Researcher: The target is IscA, a chloroplast iron-sulfur assembly protein from Arabidopsis thaliana: SASVPAAPAMEGLKPAISLSENALKHLSKMRSERGEDLCLRIGVKQGGCSGMSYTMDFENRANARPDDSTIEYQGFTIVCDPKSMLFLFGMQLDYSDALIGGGFSFSNPNATQTCGCGKSFAAEM

The starting design is a nanobody: QLQLVESGGGLVQAGGSMRLSCAASRNISDYVMGWHRQAPGKQRELVAKIIFSDTTYADSVKGRFTISRDNTKNTVYLQMNSLKVEDTAVYYCAARSLFGSETYWGQGTQVTVSS

Predicted complex (target, then binder):
């Protein structure tokens, strides 16, 4: 029979996109310094060295669309359009403030190949 | 694209002071900003960086150099005090946006410390 398995049994339900301790700390500081109701838009677009590229920016919460996925993670709001979520489900975001080699990094279980820079990936479609 | 232009370099006697400036072509409040230097025959090394109000310095310059920023002028400064001959180098302004991975560099400004 076609049965739907129970929701993944994890240490509490994991969010569709998660933030490392370093990423959460950094993003929270950025939000508090701006004083606005900002959310983090994460997505993908075609392009880059491996075919798909991650996109990322702050945006005002009022710009989120009803069909976006909205993920609340420890008081921080992440917004992702529905097509991008197909590529990003289960991804963890990390951060380094190094000038060279730093920035946000993407640990993406949906990627079959990741560019050496970490900002591009390939996925089975 | 971010453009960075350094100024303020030149010749200075050991023990003296100098202030470098780095003018950015756009708002820098969302950037990690910093200074690197490269002495002849050596690798480029981090001197100082600033992200928001948090600063980091190379051990060789702690207590002598101060990085600061003025976001209203899109400018980053490096105040260099108690200069040593070993501080002689080309000094480069560097920037990376908080969401990006690309590092932008200025053309560099020469600092020469004479004994």
């Amino acid at each position: 029979s076609a049965s739907v398995p129970a929701a993944p049994a994890m240490e509490g339900l994991k969010p569709a996109i998660s933030l490392s301790e370093n990423a959460l700390k950094h993003l929270s500081k950025m939000r508090s310094e701006r004083g606005e109701d900002l959310c983090l838009r994460i997505g993908v677009k075609q392009g880059g060295c491996s075919g798909m590229s991650y996109t990322m920016d702050f945006e005002n919460r009022a710009n989120a669309r009803p069909d976006d996925s909205t993920i609340e993670y420890q008081g921080f709001t992440i917004v992702c359009d529905p097509k991008s979520m197909l590529f990003l489900f289960g991804m963890q975001l990390d951060y380094s403030d190094a000038l060279i080699g730093g920035g946000f990094s993407f640990s993406n279980p949906n990627a079959t190949q990741t560019c050496g820079c970490g900002k591009s990936f390939a996925a089975e479609m | 694209q971010l453009q960075l232009v350094e100024s303020g370099g030149g010749l200075v006697q050991a023990g003296g002071s100098m202030r470098l400036s780095c003018a950015a072509s756009r708002n820098i409040s969302d950037y990690v900003m910093g200074w690197h230097r490269q002495a002849p025959g050596k690798q480029r090394e981090l001197v100082a960086k600033i992200i928001f109000s948090d600063t980091t310095y190379a051990d060789s310059v702690k207590g002598r150099f101060t990085i600061s920023r003025d976001n209203t002028k899109n400018t980053v400064y490096l105040q260099m005090n108690s200069l040593k001959v070993e501080d002689t180098a080309v000094y480069y302004c560097a920037a990376r946006s908080l969401f990006g991975s690309e590092t932008y560099w200025g053309q560099g400004t020469q600092v020469t410390v004479s004994s």

How does it sit?

Modeller: All structures and binding outcomes here are computed predictions, with nothing measured experimentally. Numbering is sequential along each chain, rather than by an antibody scheme.

In CDR3, Phe99 nestles among target residues including Leu27, Met30, Phe58 and Phe104. Binder Phe52 and Leu98 lie against the target helix bearing His26 and Met30, while binder Asp30 and Asp54 form salt bridges with its Arg34 and Lys29. Binder Lys49, Arg96 and Thr103 hydrogen-bond to the backbone of a target loop, whose Leu99 meets binder Val32 and His36.

Researcher: What does Asp54Gln in CDR2 do?

Modeller: Predicted affinity falls. Neutral glutamine cannot keep the salt bridge to target Lys29, which may explain the loss, though no reliable pose emerges.

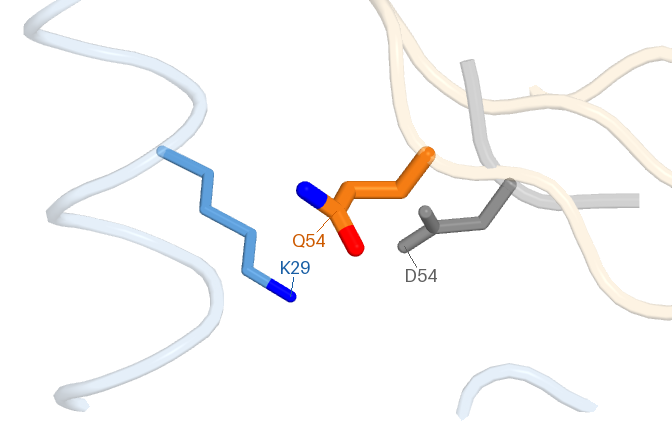
Asp54Gln beside target Lys29, with the old side chain gray, the new one orange and the target blue. Only one of the repeated predictions is pictured each time, with dashes for its possible hydrogen bonds; the description keeps to bonds found in a majority of the models.

Researcher: And Ser29Asp+Phe52Tyr, in CDR1 and CDR2?

Modeller: The score is about level with the start. Neither residue at binder position 29 steadily touches the target. Tyrosine keeps target Lys29, Met30 and Glu33 but loses His26, and the salt bridge to target Arg34 disappears. The start remains the working design.

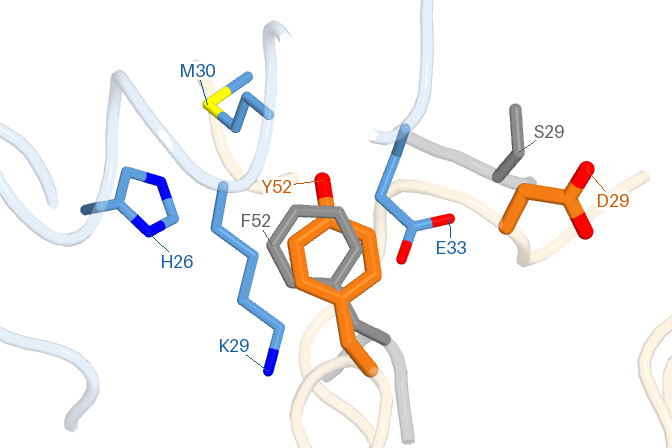
Ser29Asp+Phe52Tyr with target His26, Lys29, Met30 and Glu33.

Researcher: What comes of Gly34Ile+Ser101Trp?

Modeller: That design is inferior to the start by the score. Gly34 in CDR1 skims target Leu99, and Ser101 in CDR3 rests against target Lys119. Either larger side chain might crowd the interface, but the pose is uncertain and neither substitution is isolated.

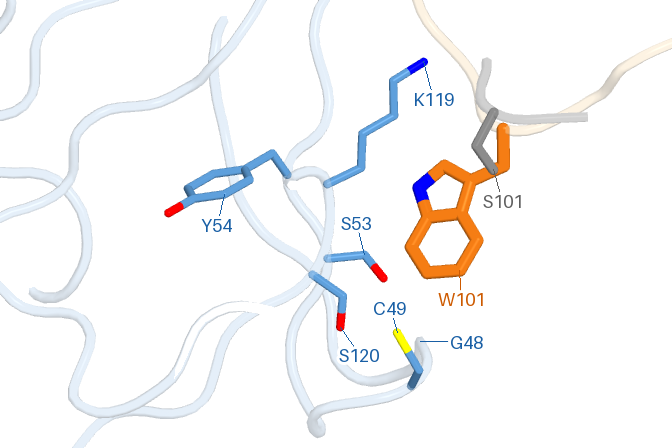
Ser101Trp, with the old binder laid onto the new pose, near target Cys49, Tyr54 and Lys119.

Researcher: How does Ala95Leu in CDR3 fare?

Modeller: Predicted affinity rises, and this becomes the working design. Like alanine, leucine only grazes target Leu99, so the benefit may be indirect: binder Lys49 now reaches target Leu99, and binder Leu98 gains a backbone hydrogen bond to target Tyr95, although binder Phe99 loses target Asp57.

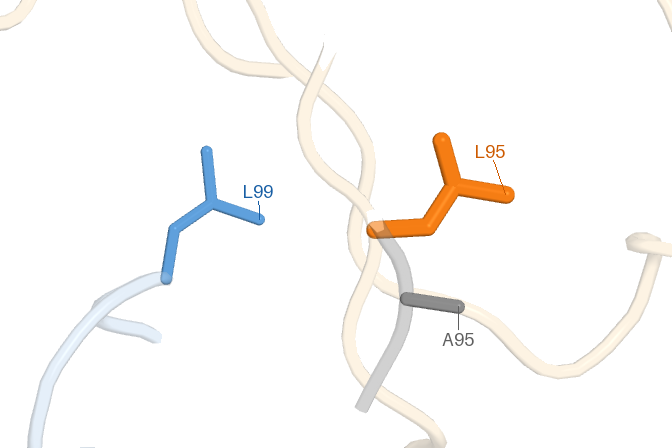
Ala95Leu beside target Leu99.

Researcher: What about Phe52Tyr alone?

Modeller: Predicted affinity holds steady, and Phe52 stays. Both rings cover target Lys29, Met30 and Glu33, so the hydroxyl appears to add nothing.

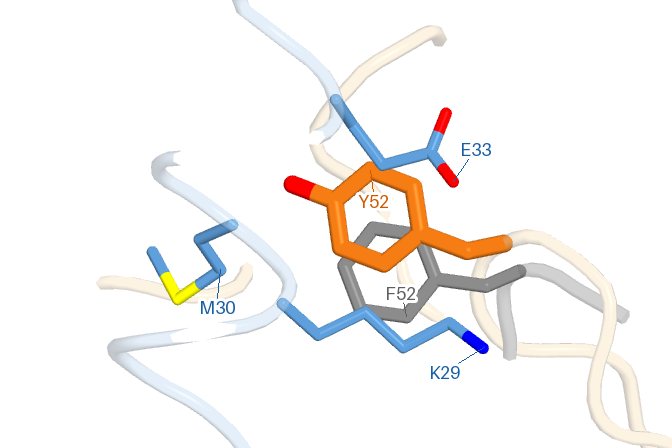
Phe52Tyr with target Lys29, Met30 and Glu33.

Researcher: And Ala94Trp in CDR3?

Modeller: It is far inferior by the score. Alanine brushes target Leu99, and with tryptophan the binder cannot be placed confidently. There is probably no room for so large a ring.

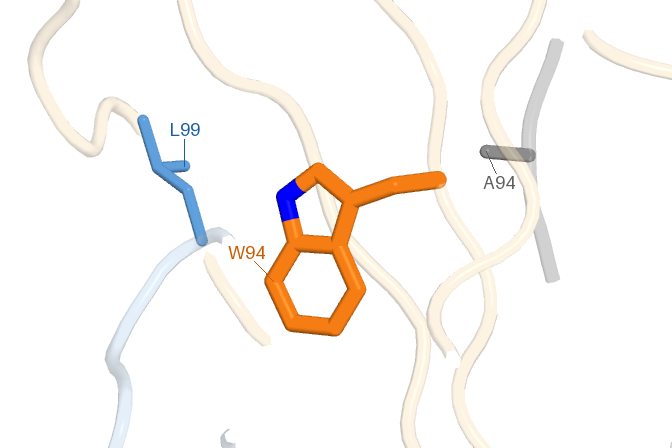
Ala94Trp beside target Leu99.

Researcher: What happens with Gly100Asn, also in CDR3?

Modeller: Predicted affinity falls sharply, leaving no dependable pose. Glycine lightly touches target Gly102 and Gly103. That close approach, or the turn beside binder Phe99, may require glycine's small size and backbone freedom.

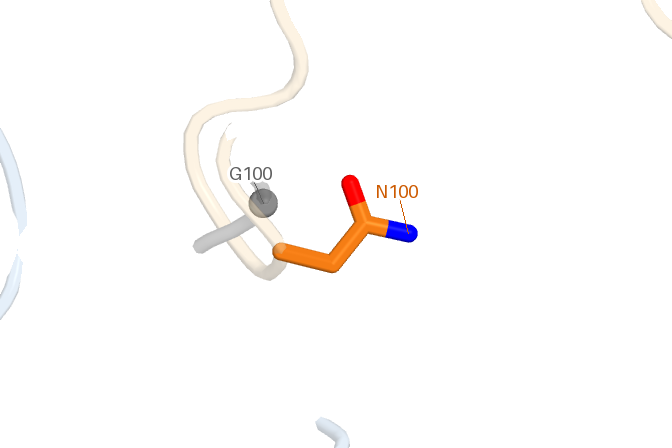
Gly100Asn, with the old binder laid onto the new pose and no target residue close enough to draw.

Researcher: How about Lys49Leu in CDR2?

Modeller: This design is inferior by the score. Leucine still touches target Asp97 and Leu99, but loses lysine's salt bridge and backbone hydrogen bond to Asp97. Binder Arg96 also loses its bond to target Ser96. This edge of the loop seems to prefer polar partners.

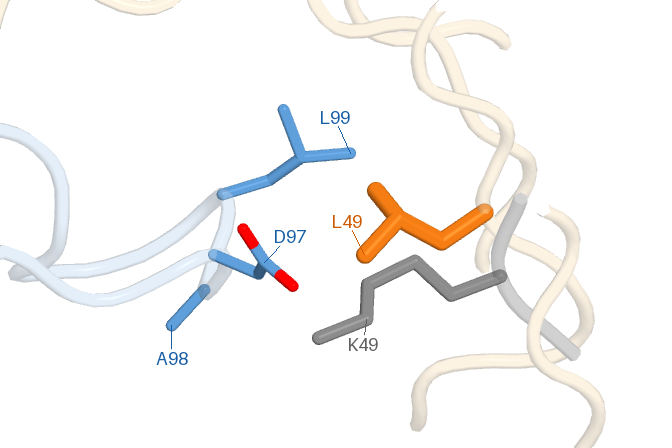
Lys49Leu with target Asp97, Ala98 and Leu99.

Researcher: And Ile51Val+Leu98Pro, in CDR2 and CDR3?

Modeller: Predicted affinity rises slightly, so both enter the working design. Valine keeps the contact with target Asp97, and proline that with Met30. Target Tyr95 now hydrogen-bonds to binder Arg96 instead of the backbone at position 98, while binder Lys49 loses its salt bridge. Neither substitution can be credited alone.

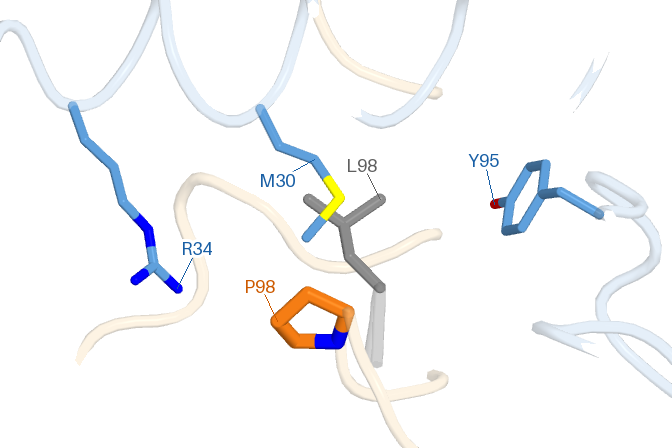
Leu98Pro with target Met30, Arg34 and Tyr95.

Researcher: What does Phe52Tyr do in this setting?

Modeller: There is a slight fall in predicted affinity. Tyrosine gives up target His26, and binder Pro98 loses target Met30, suggesting a looser fit against the helix.

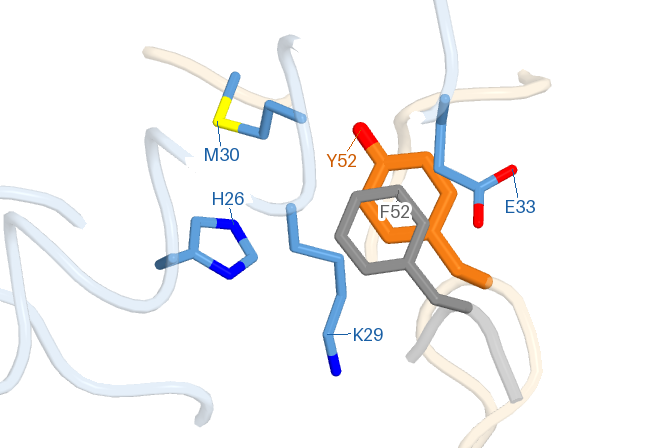
Phe52Tyr with target His26, Lys29, Met30 and Glu33.

Researcher: And Phe52Ile+Ser101Met?

Modeller: The score hardly moves, and neither is kept. Isoleucine covers the same helix residues as phenylalanine. Methionine lies against target Gly118 and Lys119, whereas serine only skimmed Gly102 and Lys119. Losses elsewhere, including binder Pro98 against target Met30, may offset that.

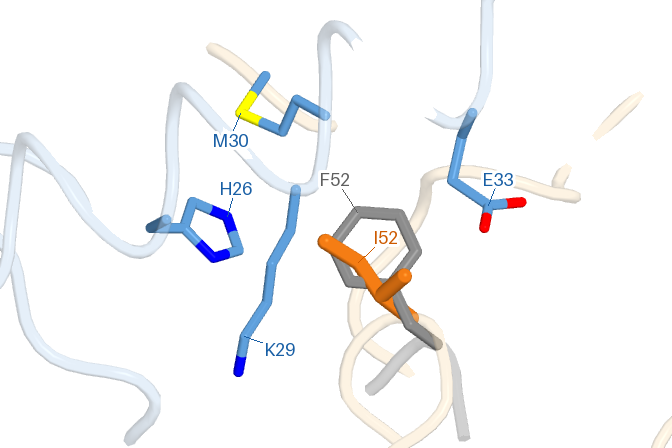
Phe52Ile with target His26, Lys29, Met30 and Glu33.

Researcher: What about Met33Leu in CDR1?

Modeller: Predicted affinity is essentially unchanged, so Met33 stays. Either side chain scarcely reaches target Leu99, consistent with a minor role at the interface.

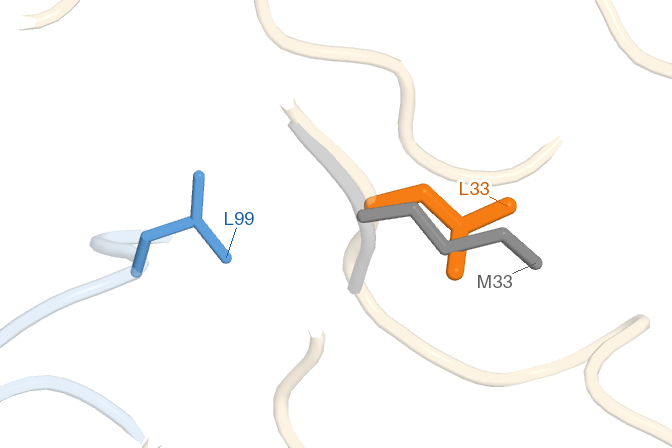
Met33Leu beside target Leu99.

Researcher: And Pro98Phe?

Modeller: It is superior by the score and becomes the working design. Phenylalanine keeps target Met30 and adds His26, while binder Arg96 gains target Leu99. A broad aromatic face plausibly suits these methionine and histidine side chains. The gain comes despite binder Asp54 losing its salt bridge.

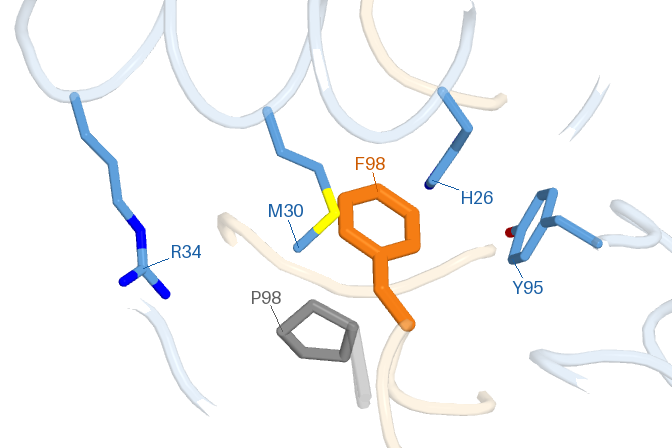
Pro98Phe with target His26, Met30, Arg34 and Tyr95.

Researcher: How does Gly34Trp fare?

Modeller: Predicted affinity falls steeply, and the binder has no convincing placement. Glycine sits just within reach of target Leu99, so bulk here probably takes space that leucine needs. The earlier design containing Gly34Ile fits that reading.

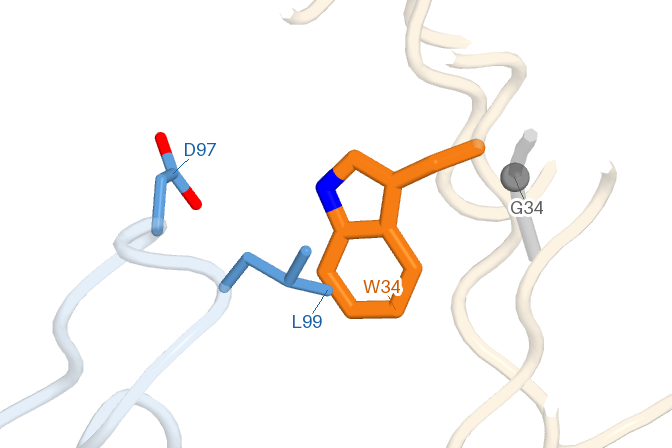
Gly34Trp with target Asp97 and Leu99.

Researcher: What about Val51Arg+Phe98Ile?

Modeller: The pair is far inferior by the score. Valine lay against target Asp97, and phenylalanine against His26 and Met30. Without a trustworthy new pose, contacts cannot apportion the loss.

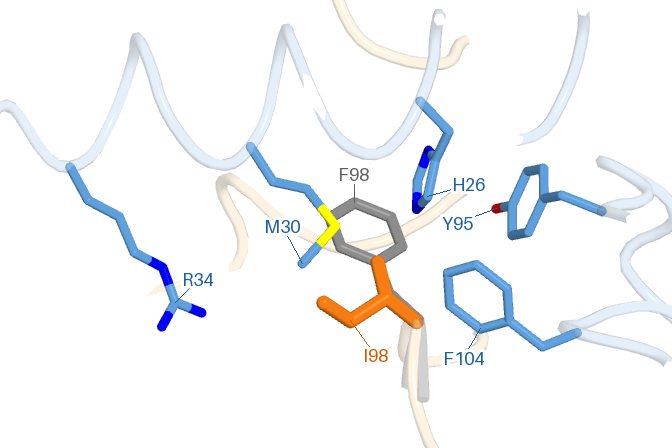
Phe98Ile with target His26, Met30, Arg34, Tyr95 and Phe104.

Researcher: And Phe52Ser?

Modeller: Predicted affinity falls. Serine keeps target Lys29 and Glu33 and hydrogen-bonds to the backbone of Met30, but no longer packs against His26 or Met30. A small polar group seems a poor exchange for nonpolar coverage.

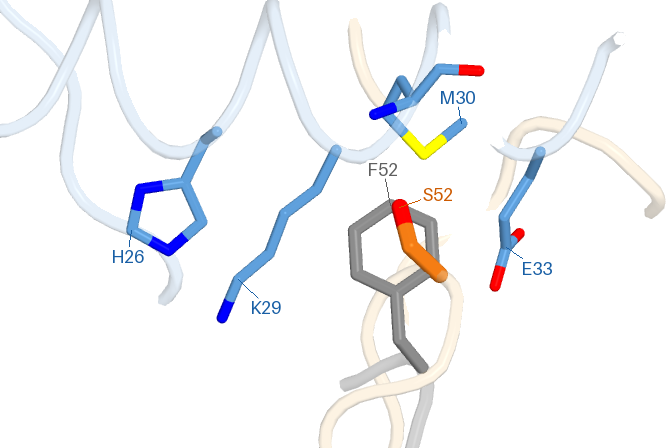
Phe52Ser with target His26, Lys29, Met30 and Glu33.

Researcher: What does Phe98Ile do by itself?

Modeller: It brings a large fall in predicted affinity, even without Val51Arg. Isoleucine keeps target Met30 but trades His26 for Tyr95 and Phe104, and binder Phe52 loses His26 too. Since leucine and proline served in earlier working designs, the trouble may be isoleucine's branching near the backbone as well as the missing ring.

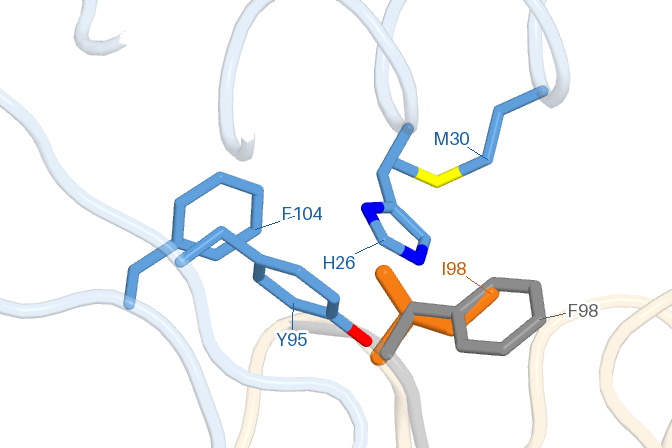
Phe98Ile with target His26, Met30, Tyr95 and Phe104.

Researcher: And Leu95Met?

Modeller: The score stays about the same, and Leu95 remains. Both side chains only brush target Leu99. Binder Lys49 loses its hydrogen bond to target Asp97 without evident cost.

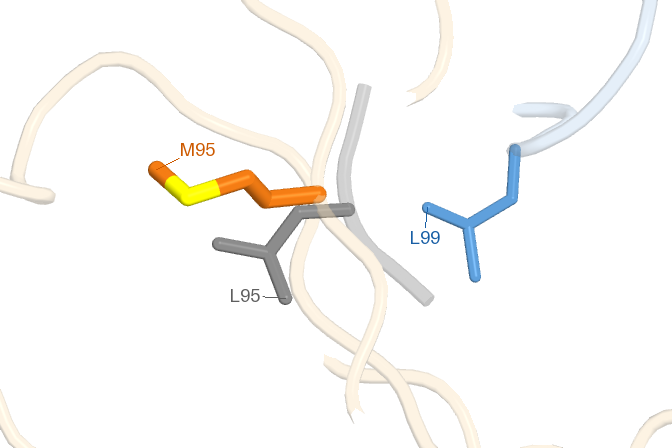
Leu95Met beside target Leu99.

Researcher: Which design is best overall?

Modeller: The one carrying Ile51Val+Ala95Leu+Leu98Phe: QLQLVESGGGLVQAGGSMRLSCAASRNISDYVMGWHRQAPGKQRELVAKIVFSDTTYADSVKGRFTISRDNTKNTVYLQMNSLKVEDTAVYYCALRSFFGSETYWGQGTQVTVSS

It is far superior to the start by the score, and its interface is predicted with moderate confidence.

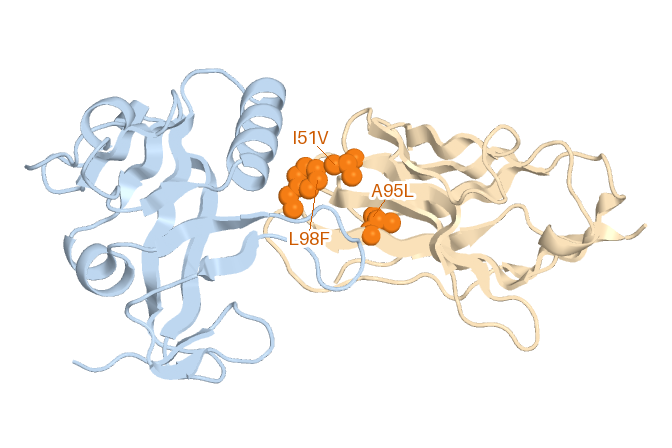
The final complex, with the target pale blue, the binder pale orange and the side chains from Ile51Val+Ala95Leu+Leu98Phe as orange spheres.

Researcher: What does this target want from a binder?

Modeller: The predictions favor nonpolar coverage of the target helix around His26 and Met30. Phenylalanine does best at binder position 98, and position 52 suits a sizeable hydrophobic residue, with tyrosine offering no advantage. Binder Phe99 fills the neighbouring hydrophobic patch, though no substitution tests it.

Along the target loop, they favor lysine at binder position 49 facing Asp97, with the untested binder Arg96 and Thr103 bonding to the loop's backbone. Leucine or methionine suits binder position 95, apparently indirectly.

They disfavor bulk at binder Gly34, Ala94 and Gly100, isoleucine at 98, serine at 52, and the charge-removing substitutions Lys49Leu and Asp54Gln.